Side-chain substitutions in an antibody Fv directed at a Cellvibrio DUF1150 family protein

The surface covered by this antibody Fv lay mainly on the strands of a DUF1150 family protein from an unclassified Cellvibrio, and extended over adjoining loops and the end of the chain.

Target sequence: MSESITYALKVIPDDKEIPCHLSELKKDDLFYLVQASKKSELLVATDNAFQSNVNGQTIWSIPHEAHA

Starting Fv: VH: EVQLVESGGGLVQPGGSLRLSCAASGFKFDGSRMNWVRQAPGKGLEWVGEIRTKAFGYTTHYAESVKGRFTISRDDSKNSLYLQMNSLKTEDTAVYYCARKDKYILIHNRFIRVDFPWGQGTTVTVSS VL: DIVMTQTPLSLSVTPGQPASISCKSSQSLEDNFGNNYLNWVLQKPGQSPQRLIYEASNRVSGVPDRFSGSGSGTDFTLKISRVEAEDVGVYYCMQSRYLYTFGQGTKLEIK

Binder residues are prefixed VH or VL, and unprefixed residues belong to the target; numbering is sequential along each chain and follows no antibody scheme. Initially, CDR-H3 ran along the target strand from I59 to H64, CDR-H1 and CDR-H2 met the C-terminal residues, and VL lay against the region from L33 to E41. All structures were predicted, and every binding outcome was computed from them rather than measured. Each design was made from, and compared with, the best one so far, termed the baseline.

(1) The design combining F to W at VH position 111 with R to Y at VL position 97 lost heavily to the baseline on predicted affinity. VH F111 had rested against L33 and H64, and VL R97 had formed a salt bridge with E41. The variant could not be placed reliably on the target. Crowding by the larger indole and loss of the charge pair were both plausible causes, but could not be separated.

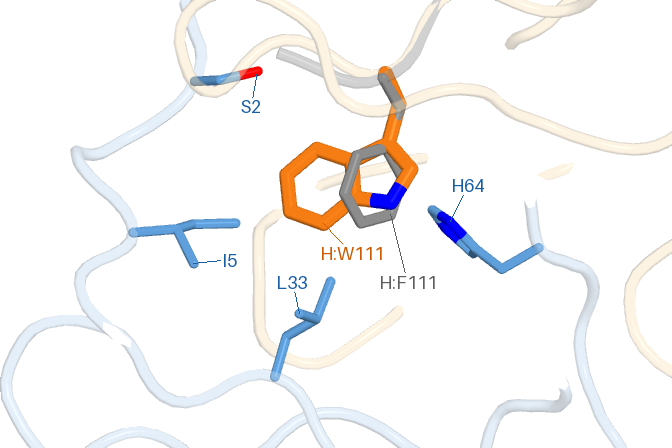
F to W at VH position 111 is shown with S2, I5, L33 and H64, with the old side chain gray, the new one orange and target residues blue. Dashes in these pictures mark polar contacts in a single prediction; the text counts only contacts that most of the models share.

(2) Substituting L to P at VL position 99 was predicted to be roughly neutral for binding. Neither residue made a persistent target contact from this CDR-L3 site, although VH L106 lost its packing against I62.

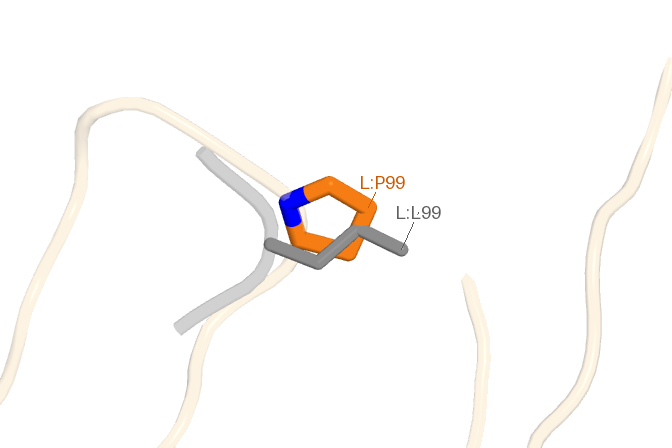
L to P at VL position 99 is shown, with no target residue near enough to draw.

(3) With K to R at VH position 101, the Fv was expected to bind much as the baseline did. The CDR-H3 lysine only grazed E65, and arginine, which kept the positive charge, only grazed E65 and A68. A new hydrogen bond from the VH N109 backbone to Q35 brought no evident benefit.

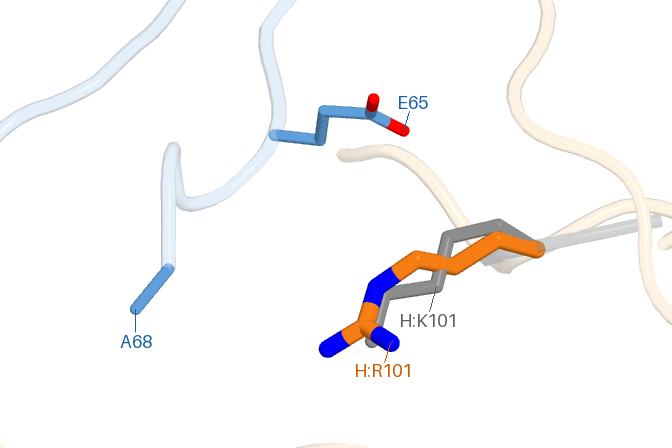
K to R at VH position 101 is shown with E65 and A68.

(4) The design bearing L to F at VH position 106 was modelled to engage the target more tightly than the baseline. Leucine had packed against T6, L33 and I62; phenylalanine packed against T6, L22 and L33 and kept the main-chain hydrogen bond with I62. The larger ring probably filled this mostly hydrophobic site better, outweighing the loss of a backbone hydrogen bond to S61 and of VH N109 packing against Q35. The substitution was carried forward.

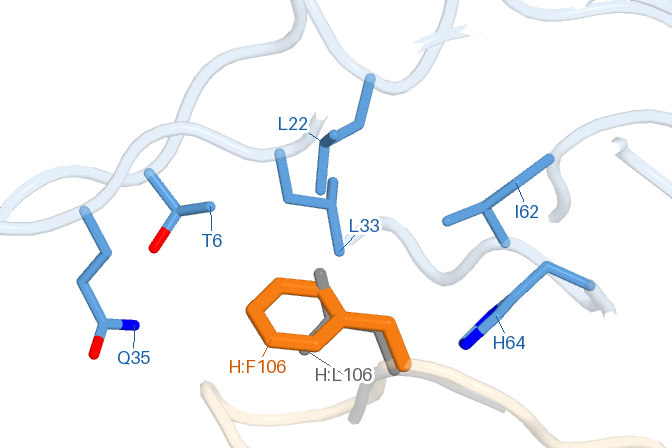
L to F at VH position 106 is shown with T6, L22, L33 and I62.

(5) With Y to M at VH position 104, the Fv was predicted to adhere about as well as the baseline. Both residues lay against H64 and shared a main-chain hydrogen bond with it, suggesting that the aromatic ring was dispensable.

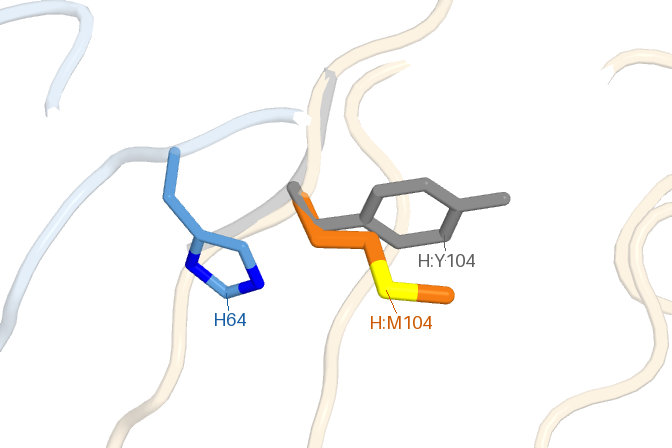
Y to M at VH position 104 is shown with H64.

(6) Changing N to D at VL position 32 left computed affinity essentially as it was. The CDR-L1 asparagine had hydrogen-bonded to the K39 backbone, whereas aspartate, which lacks the amide donor, merely brushed K38 and K39. VH I107 also lost contact with I59, but neither loss appeared costly.

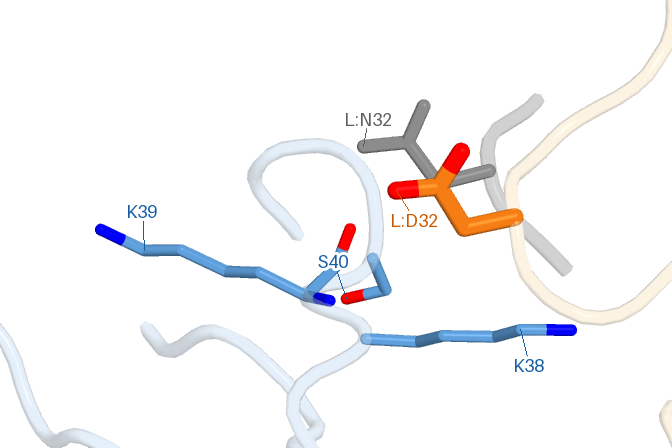
N to D at VL position 32 is shown with K38, K39 and S40.

(7) The design with I to T at VH position 107 won on predicted affinity by a wide margin, and became the baseline. Isoleucine had leaned on I59 and S61; threonine stayed against S61 and hydrogen-bonded to it. Nearby, VH N109 exchanged a hydrogen bond to Q35 for one to the S4 backbone. Threonine probably suited the site because it kept the branched shape favored in strands while offering a hydroxyl to a polar neighbor.

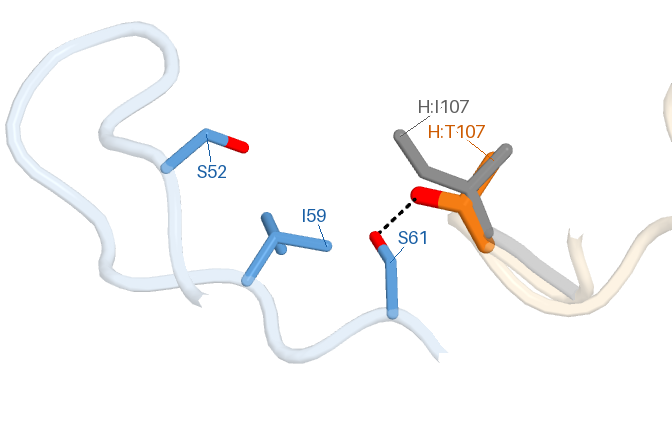
I to T at VH position 107 is shown with S52, I59 and S61.

(8) Substituting F to R at VH position 106 was predicted to be highly detrimental to binding. Arginine kept the L33 contact and the main-chain bond with I62, and hydrogen-bonded to Q35, but no longer packed against T6 or L22. Despite gains elsewhere at H64 and H67, VH T107 lost its bond to S61, and VH N109 its bonds to S4 and T6. A charged group seemed to fit this hydrophobic site poorly and to unsettle the adjacent loop.

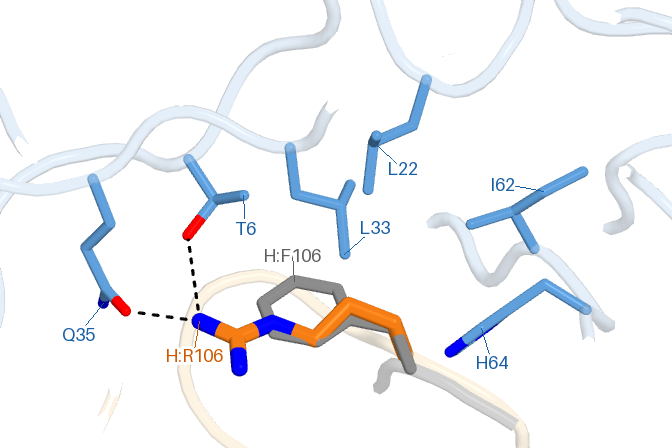
F to R at VH position 106 is shown with T6, L22, L33, Q35 and I62.

(9) The design pairing R to W at VH position 33 with F to A at VL position 33 was expected to bind far less avidly than the baseline. VH R33 had formed a salt bridge with E65 and hydrogen bonds to the backbone of A66, H67 and A68, while VL F33 had covered L33, Q35, K38 and S40. No dependable binding geometry emerged, and the loss of either set of interactions could have been responsible.

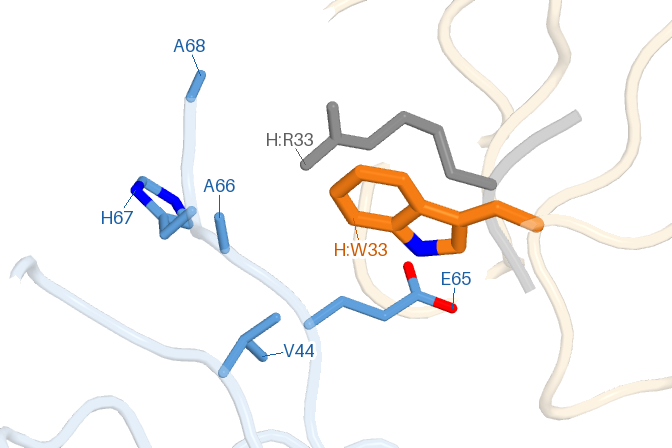
R to W at VH position 33 is shown with E65, A66, H67 and A68.

(10) With F to M at VH position 106 and F to D at VL position 33, the Fv was modelled to engage the target far less tightly. Both phenylalanines had contacted the target's L33, and without them the placement of the Fv was uncertain. Removing aromatic cover while introducing a charge near that leucine was probably unfavorable, although neither substitution was tested alone.

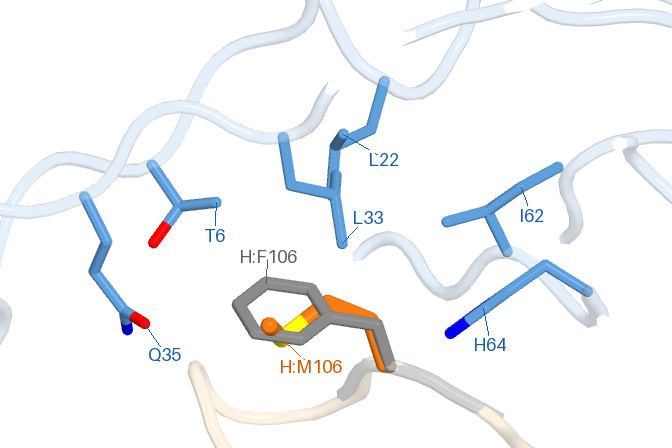
F to M at VH position 106 is shown with T6, L22, L33 and I62.

(11) The design bearing N to D at VH position 109 was predicted to hold the target about as well as the baseline. Hydrogen bonds to T6 and the S4 backbone gave way to a glancing contact with Q35. VH H108 also lost its packing against I59, while VH R52 gained packing against H67. The asparagine's bonds apparently contributed little, or their loss was offset.

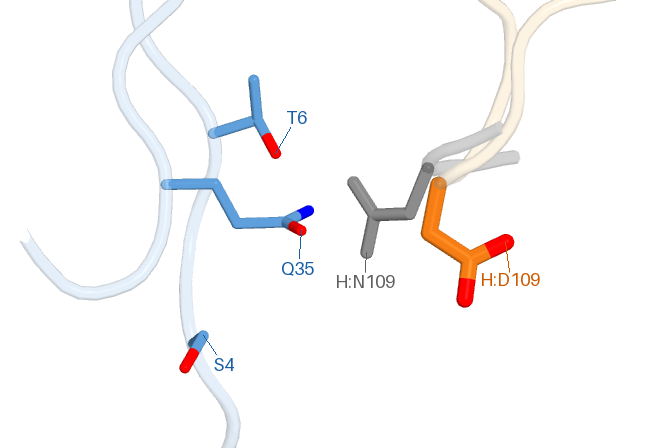
N to D at VH position 109 is shown with S4, T6 and Q35.

(12) Changing A to Y at VH position 55 made little difference to computed affinity. Both side chains rested against D28 from CDR-H2, so the larger ring seemed to be accommodated without finding a new partner.

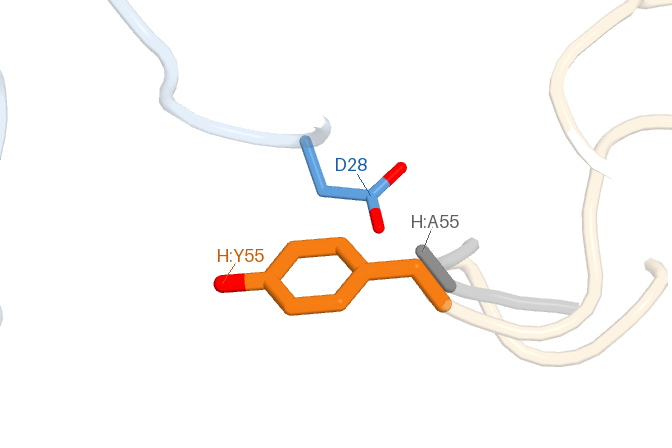
A to Y at VH position 55 is shown with D28.

(13) The design with R to V at VH position 33 lost to the baseline on predicted affinity. The salt bridge to E65 and the hydrogen bonds to the backbone from A66 to A68 disappeared, leaving only a marginal contact with E65. Short, nonpolar valine presumably had nothing to offer this polar patch.

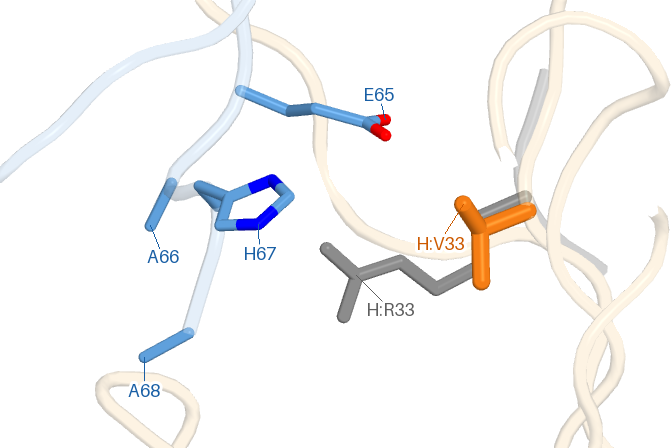
R to V at VH position 33 is shown with E65, A66, H67 and A68.

(14) Together, G to A at VH position 31 and K to Q at VH position 103 were predicted to benefit binding, and both were carried forward. VH A31 kept the glycine's faint contacts with K27 and T46 and added another with E65, while VH Q103 lay against T46 as lysine had. These small differences did not explain the gain, and neither substitution could be credited individually.

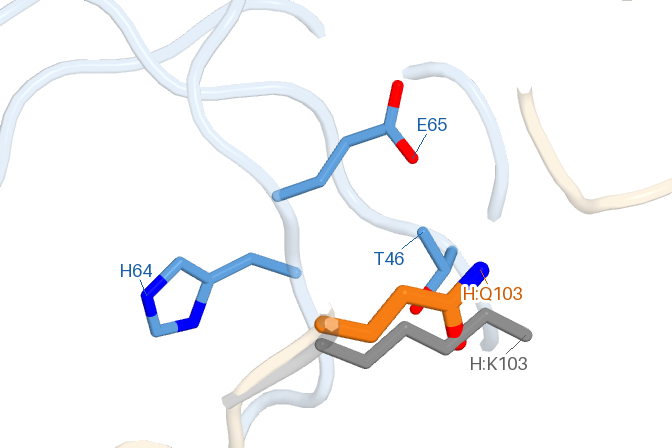
K to Q at VH position 103 is shown with T46, H64 and E65.

(15) With Y to G at VH position 104, the Fv was expected to bind about as avidly as the baseline. Packing against H64 vanished, but the main-chain hydrogen bond survived, and VH Q103 gained a hydrogen bond to E65. Taken with the methionine variant, this suggested that the position contributed chiefly through its backbone.

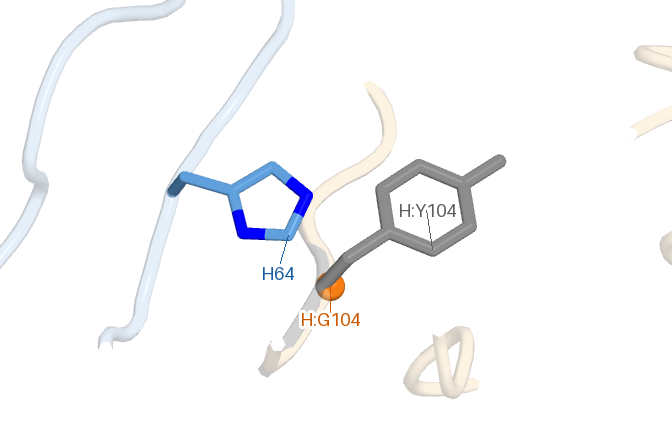
Y to G at VH position 104 is shown with H64.

(16) The design bearing R to L at VH position 52 and F to L at VL position 33 was modelled to engage the target far less tightly. VH R52 had hydrogen-bonded to the H67 backbone, whereas VH L52 made no lasting contact. The VL leucine still met Q35, K38 and S40, but no longer packed against the target's L33 or K39. The missing hydrogen bond, the reduced cover, or both may have caused the decline.

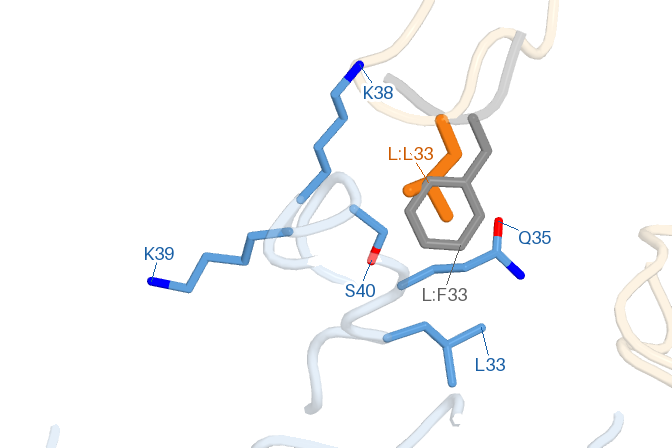
F to L at VL position 33 is shown with target residues L33, Q35, K38, K39 and S40.

(17) With R to T at VH position 33, the Fv was predicted to adhere about as well as the baseline. Threonine gave up the salt bridge and the bonds to the C-terminal backbone, but hydrogen-bonded to E65 through both side chain and backbone. VH D30 gained a salt bridge with K27, and VH K101 packed against A66 and bonded to its backbone. This compensation may explain why threonine was tolerated where similarly sized valine was not, although their baselines differed.

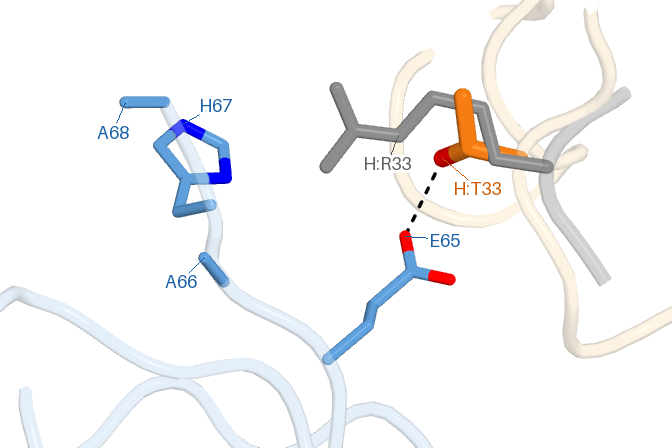
R to T at VH position 33 is shown with E65, A66, H67 and A68.

(18) Combining R to L at VH position 52 with N to G at VH position 109 weakened computed affinity. Leucine again lost the bond to H67, and glycine lost those to S4 and T6 and only skimmed Q35, although VH R33 gained packing against E65. Because design 11 had shed the same asparagine bonds without evident cost, the arginine loss seemed the likelier cause, but added flexibility from glycine could not be excluded.

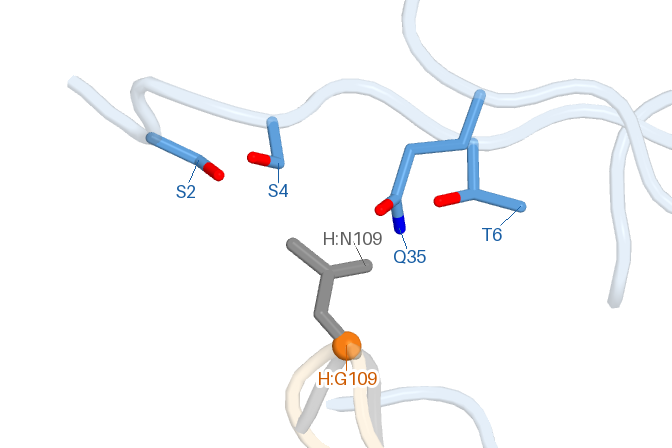
N to G at VH position 109 is shown with S2, S4, T6 and Q35.

The best Fv overall was design 14, which had a confidently modelled interface and was predicted to bind far better than the starting Fv. Its substitutions all lay in VH: G to A at position 31, K to Q at position 103, L to F at position 106 and I to T at position 107.

Final Fv: VH: EVQLVESGGGLVQPGGSLRLSCAASGFKFDASRMNWVRQAPGKGLEWVGEIRTKAFGYTTHYAESVKGRFTISRDDSKNSLYLQMNSLKTEDTAVYYCARKDQYIFTHNRFIRVDFPWGQGTTVTVSS VL: DIVMTQTPLSLSVTPGQPASISCKSSQSLEDNFGNNYLNWVLQKPGQSPQRLIYEASNRVSGVPDRFSGSGSGTDFTLKISRVEAEDVGVYYCMQSRYLYTFGQGTKLEIK

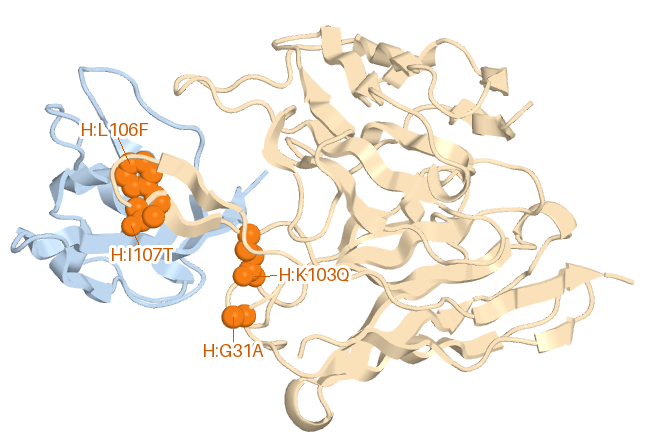
The final complex is shown with the target pale blue, the binder pale orange and the side chains that differ from the start as orange spheres.

Taken together, the predictions favored a CDR-H3 paired through its backbone with I62 and H64, presenting an aromatic ring at VH 106 to T6, L22 and L33, and a small hydroxyl side chain at VH 107 to S61. They also favored a polar partner for E65 at VH 33, either arginine or threonine, and alanine at VH 31 jointly with glutamine at VH 103. Retaining VH R52, VH F111, VL F33 and VL R97 appeared prudent, although the evidence came only from paired substitutions. VH positions 55, 101 and 104 and VL positions 32 and 99 tolerated the replacements tried, as VH 109 tolerated aspartate, without predicted gain. The clearest features to avoid were a positive charge in the hydrophobic site at VH 106 and a short nonpolar side chain facing E65 at VH 33.